# Side-chain changes in a minibinder designed against dissimilatory sulfite reductase subunit gamma

Target, the gamma subunit of dissimilatory-type sulfite reductase from Desulfovibrionaceae: MAEVTYKGKSFEVDEDGFLLRFDDWCPEWVEYVKESEGISDISPDHQKIIDFLQDYYKKNGIAPMVRILSKNTGFKLKEVYELFPSGPGKGACKMAGLPKPTGCV

Starting minibinder, 77 residues: NNKELERLIYLVLKLAKKSGLSKKAVDYHKRRFLKAVKEDKFSKSTIMDLINFIEALPEPYRDKLKDNKMFRILMGY

The site comprised target residues V66, L77, K78, Y81, E82, P88 and K90 in helices, and G38, P85, S86, G87 and the C-terminal G103, C104 and V105 in loops. The starting binder met it with helix 2, the preceding loop and helix 3. Binder A25, H29, F53 and A56 surrounded target Y81.

All structures and binding outcomes here are computer predictions, not measurements. Mutations always refer to the binder, and each design was built on and compared with the current lead, initially the starting sequence.

## The faces opposite target Y81 and K90

With L21P/K24Y/F53S/E55D in place, predicted binding was far weaker than for the current lead. No reliable pose emerged. Previously, binder L21 had rested on target K78, K24 had hydrogen-bonded to the target G38 backbone, F53 had packed against target Y81, and E55 had paired with target R67. Losing the aromatic ring may have mattered, but the mutations could not be separated.

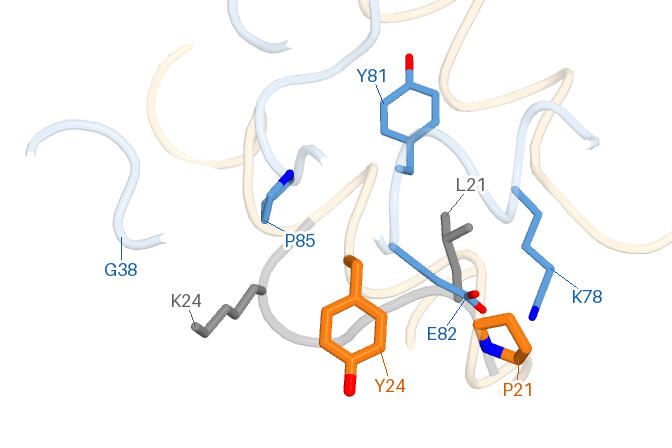
K24Y and L21P laid onto the earlier pose near target G38, K78, Y81, E82 and P85, with old side chains gray, new ones orange and target residues blue. Each close-up shows one of several predicted models, with close polar atoms joined by dashes; the discussion ignores those that don't recur across predictions.

The prediction for R32E was a gain in binding. The arginine had placed its positive charge beside target K90, whereas the glutamate formed a salt bridge with it. Turning repulsion into attraction probably explained the gain, which came despite loss of the bridge between binder E55 and target R67. This design became the current lead.

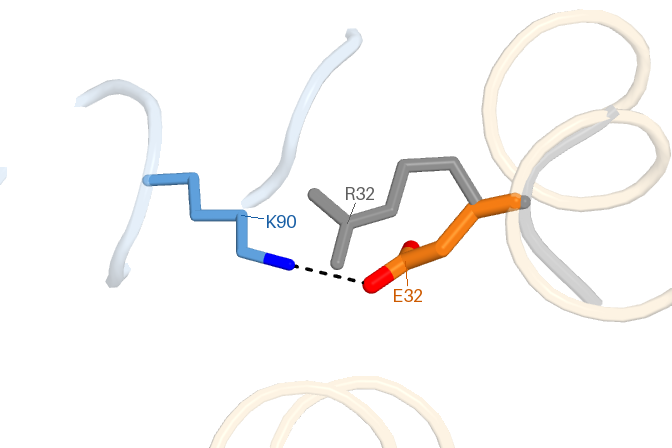
R32E beside target K90.

## The target's C-terminus and the interface margins

The binder bearing M48Q was predicted to bind better than the current lead. The methionine had made no consistent contact, while the glutamine packed on target V105. A neutral, polar side chain may suit this chain end, which offers both a small hydrophobic group and polar backbone atoms. M48Q was carried forward.

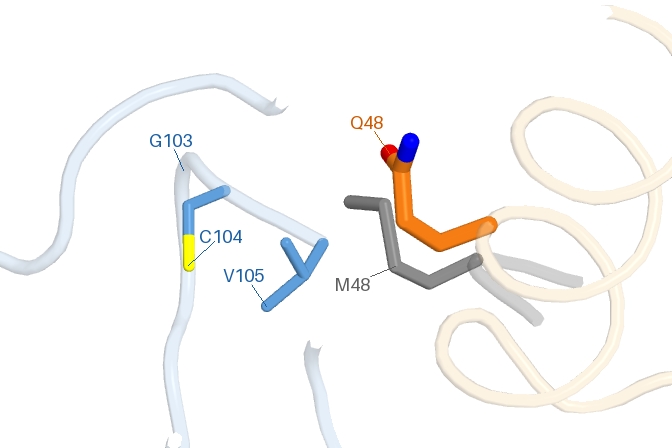
M48Q with target G103, C104 and V105.

With L21Q, the modelled association seemed to hold. The leucine had packed on target K78, and the glutamine only grazed target K78, Y81 and E82. That packing apparently contributed little, and the current lead was retained.

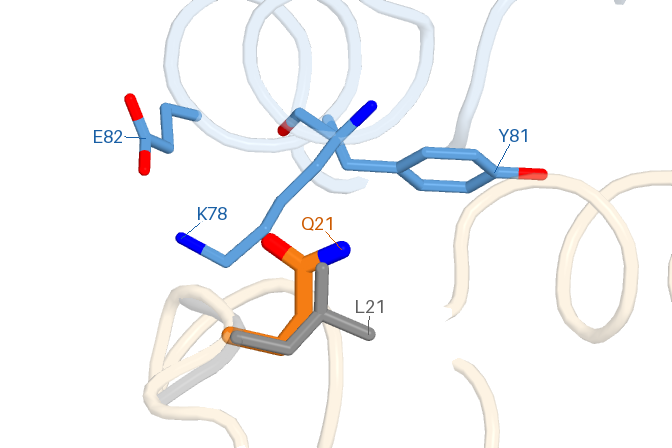
L21Q with target K78, Y81 and E82.

S22G/D49E/F53M/E55Q gave far weaker computed binding. Binder G22 lost the serine's contact with target E82, and Q55 could not maintain the salt bridge to target R67, which had reappeared in the current lead. M53 kept a backbone hydrogen bond to target Y81 but lost the ring's packing. E49, like the aspartate, paired with target K90. Neighboring contacts also lapsed, so no single cause could be assigned.

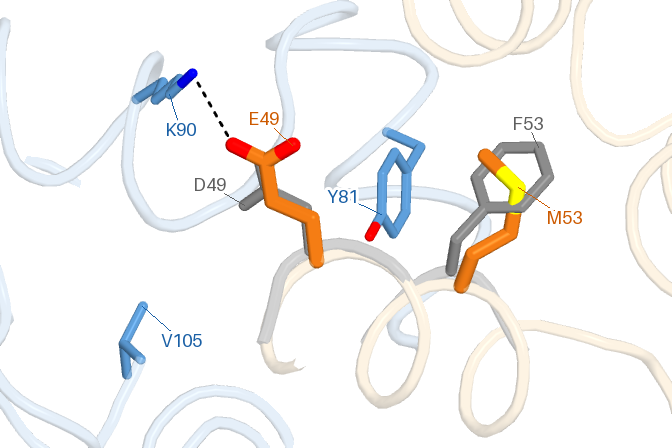
D49E and F53M with target Y81, K90 and V105.

For T46I, the prediction was essentially no change. Neither side chain made steady contact with the target, so the added hydrophobic surface presumably had nothing to bury against. Binder N52 lost its packing on target V66 without evident cost, and the mutation was not kept.

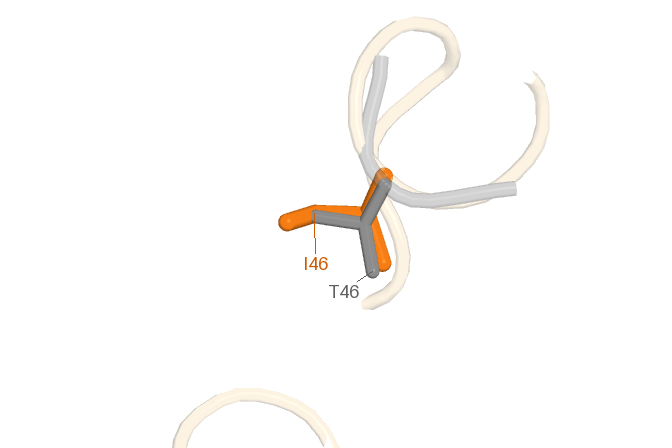
T46I, with no target residue close enough to be drawn.

## Helix 3 against target V66, P88 and V105

The binder carrying N52K was expected to bind far worse than the current lead. The asparagine had packed on target V66 and P88 and hydrogen-bonded to the target V105 backbone. The lysine bonded to the backbone of target C104 and V105 but left V66 and P88. Binder S45 also lost its hydrogen bond to target K90, and Q48 its packing on target V105. A long, charged side chain probably fitted this space less well than a compact amide.

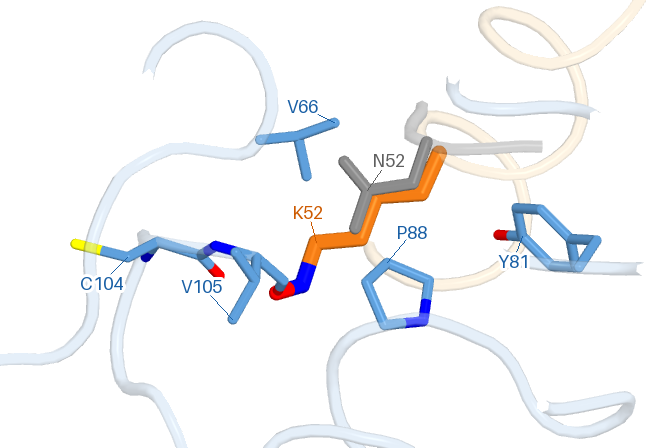
N52K with target V66, Y81, P88, C104 and V105.

With S22A/H29Q/Q48M/N52Y, predicted association deteriorated sharply. Binder A22 still touched target E82, and Q29 kept contact with target Y81 while bonding to the P85 and S86 backbone. Y52 packed on target V66 and P88 but lacked the hydrogen bond to V105, and M48 lost contact altogether. Reversing the earlier gain at position 48 probably contributed, although the other mutations may have as well.

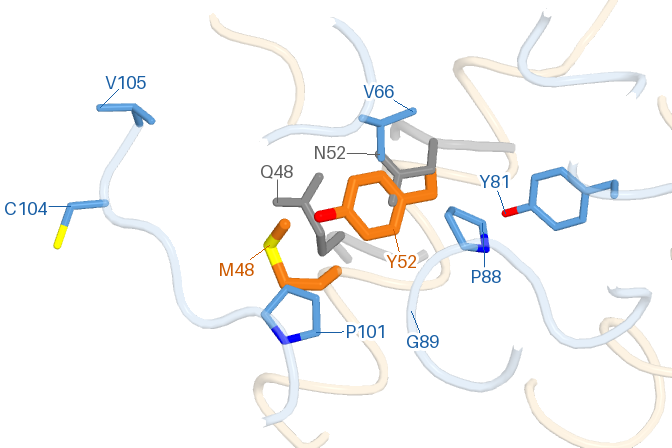
N52Y and Q48M with target V66, Y81, P88, G89, P101, C104 and V105.

With N52F/F53Y/E55F/A56L in place, computed binding was far weaker, and the model found no dependable arrangement. The original residues had covered target V66, R67, L77, Y81 and P88. Every replacement was larger, so crowding was a plausible cause, as was the loss of polar contacts from binder N52 and E55.

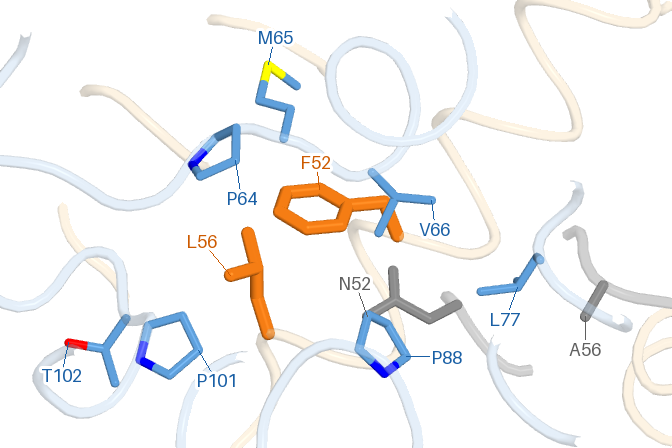
N52F and A56L with target P64, M65, V66, L77, P88, P101 and T102.

The prediction for E32K/F53M/E55Q/A56L was a large loss. The binding mode was too uncertain to assign contacts. The mutations restored a positive charge at the position facing target K90, neutralized the partner of target R67, and altered residues that had packed on target Y81. Any of these could have been harmful.

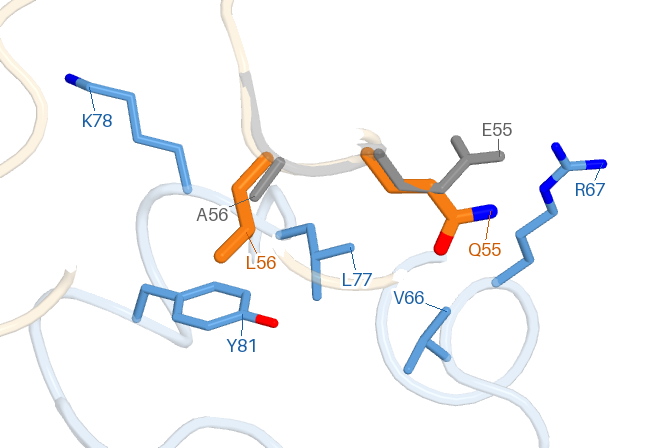
E55Q and A56L laid onto the earlier pose near target V66, R67, L77, K78 and Y81.

The Q48F binder was predicted to bind worse than the current lead. The phenylalanine packed on target P101 and G103 in place of V105, and binder P58 lost contact with target K78. The ring's new contacts apparently did not make up for those given up.

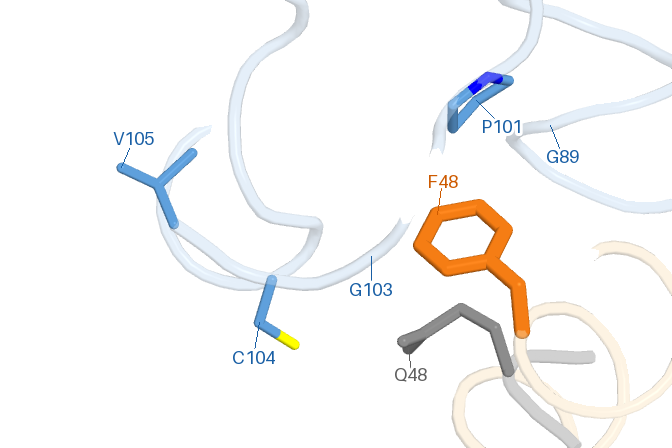
Q48F with target G89, P101, G103, C104 and V105.

With Q48E, the modelled association seemed to deteriorate. Although close to glutamine in shape, the glutamate only brushed target V105. Its negative charge may have been unfavorable near the target's terminal carboxylate, or too costly to shield from water.

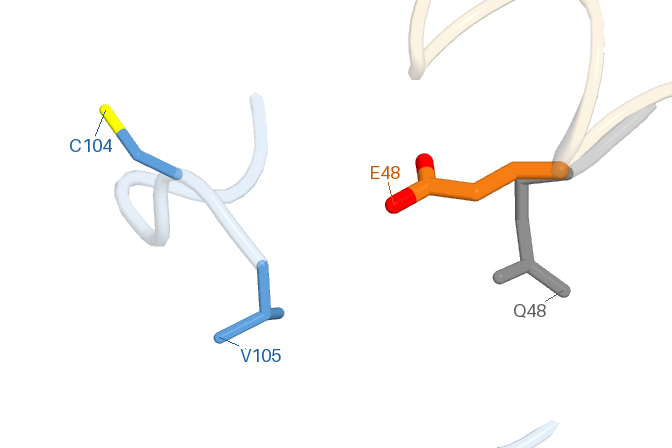
Q48E with target C104 and V105.

G20A/Y28M/Q48R/N52L gave weaker predicted binding. Binder A20 remained marginal to the interface, like the glycine, and M28 packed on target P85 where the tyrosine had met S86. R48 only skimmed target P101, T102 and V105. L52 packed on target V66 and V105 but gave up P88 and the backbone hydrogen bond. The result was consistent with a preference for amides at positions 48 and 52, without isolating either.

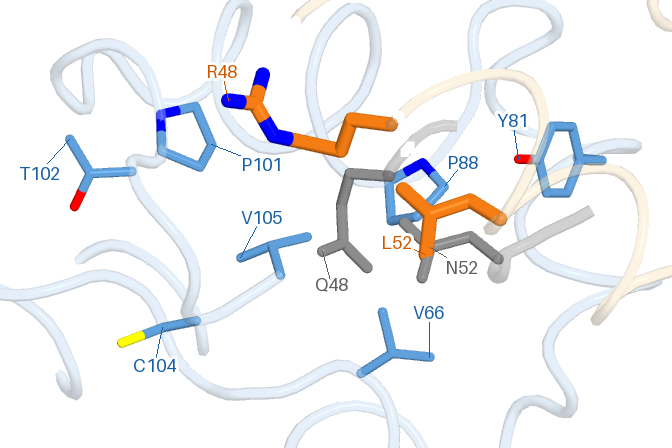
N52L and Q48R with target V66, Y81, P88, P101, T102, C104 and V105.

## Helix 2 along target Y81, P85 and S86

The computed outcome for H29T was a loss. The histidine had packed on target Y81 and S86 and hydrogen-bonded to the S86 backbone. The shorter threonine hardly reached target Y81 and P85, and made no such bond. Binder Y28 shifted from target S86 to E37 and P85, which apparently did not compensate.

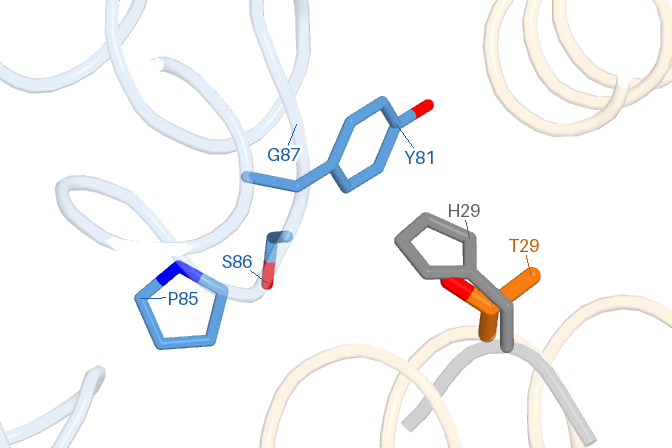
H29T with target Y81, P85, S86 and G87.

The binder bearing A25L was expected to bind far worse than the current lead, and could not be placed with confidence. The alanine had packed against target Y81 and P85. Failure after this one mutation suggested that the space accommodated a methyl group but not a leucine.

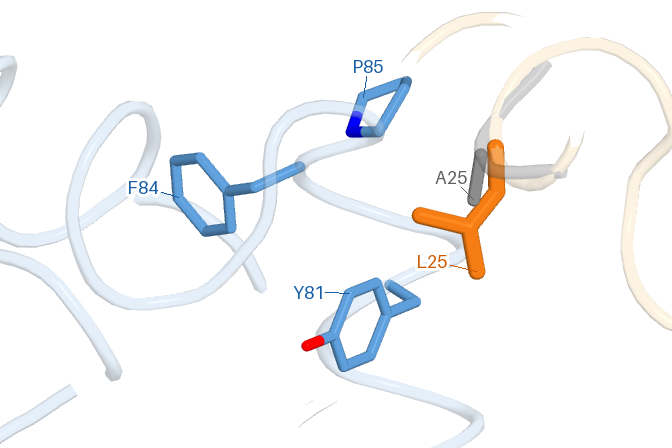
A25L laid onto the earlier pose near target Y81, F84 and P85.

With A25L/Y28R/Q48E/F53L, predicted association deteriorated greatly. Again no credible pose was obtained. A25L and Q48E had each been unfavorable alone, so the design said little about replacing the rings of binder Y28 and F53, which had packed on target S86 and Y81, respectively.

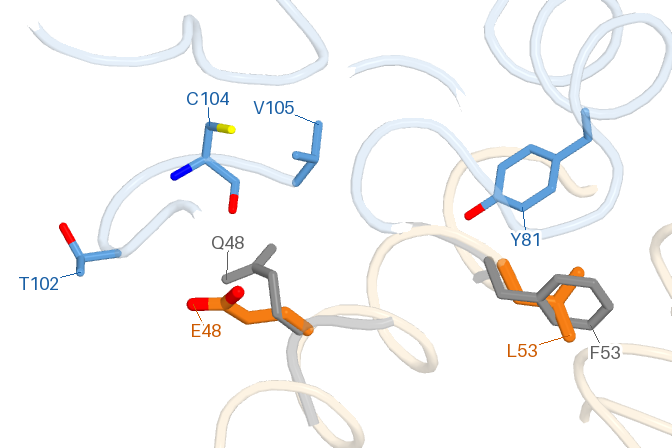
Q48E and F53L laid onto the earlier pose near target Y81, T102, C104 and V105.

With H29M in place, modelled binding was weaker than for the current lead. The methionine preserved packing on target Y81 and S86 but lost the backbone hydrogen bond, and binder P58 left target K78. Together with H29T, this suggested that position 29 needed both reach and a hydrogen-bonding group.

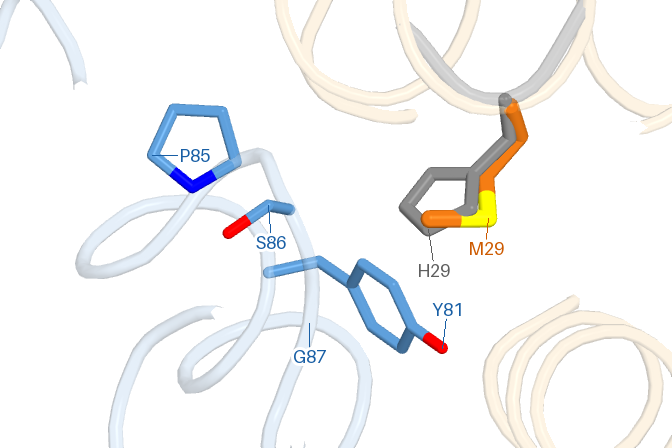
H29M with target Y81, P85, S86 and G87.

## The flanks beside target K78 and K90

The prediction for G20E/L34E/D49Q/D67K was a gain. Binder E20 packed on target K78, which the glycine had scarcely reached. Q49 packed on target K90 in place of the aspartate's salt bridge, while positions 34 and 67 remained out of contact. The contacts of binder S45 with target K90 and binder P58 with target K78 were lost. An acid near K78 may have helped, but the contacts did not clearly explain the gain and no mutation was tested alone. All were carried forward.

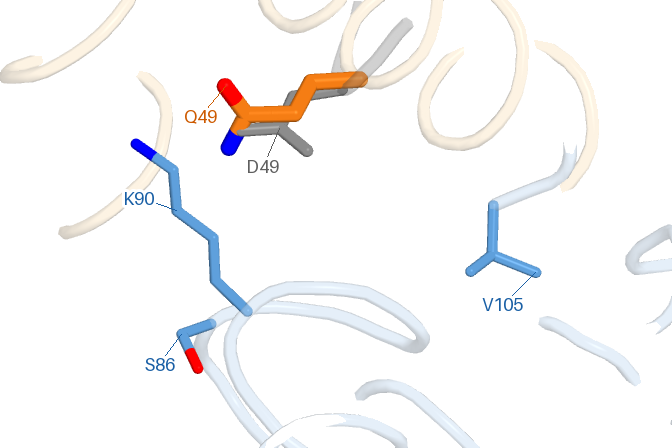
D49Q with target S86, K90 and V105.

## The interface as a whole

The best design carried G20E/R32E/L34E/M48Q/D49Q/D67K. It had a confidently modelled interface and was predicted to bind far better than the starting binder.

Final sequence: NNKELERLIYLVLKLAKKSELSKKAVDYHKREFEKAVKEDKFSKSTIQQLINFIEALPEPYRDKLKKNKMFRILMGY

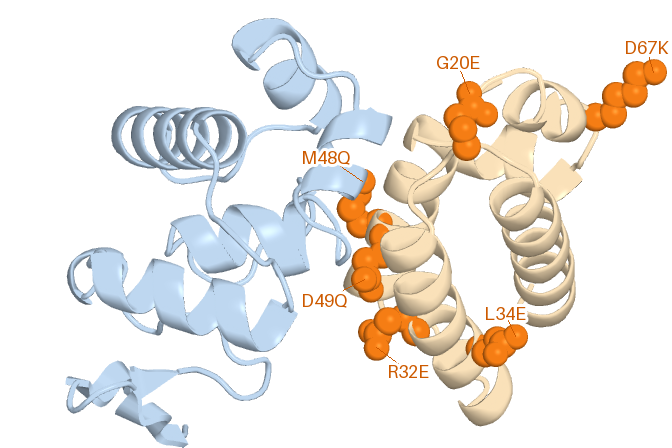
The final complex, with the target pale blue, the binder pale orange and side chains that differ from the start as orange spheres.

The predictions favored a close fit around target Y81, with a small alanine at binder position 25 and a histidine at 29 that both packed and bonded to the target backbone. F53 and A56 completed this cluster and appeared worth keeping, although they were changed only in combinations. Target K90 favored an acid over a base at binder position 32. The region around target V66, P88 and V105 favored neutral amides, glutamine at binder position 48 and asparagine at 52. Binder positions 21 and 46 tolerated the substitutions tried, and the final design did without a salt bridge to target R67.

The changes predicted to be worth avoiding were added bulk at binder position 25, loss of the hydrogen bond at 29, a positive charge at 32, an acid or aromatic ring at 48, and lysine at 52.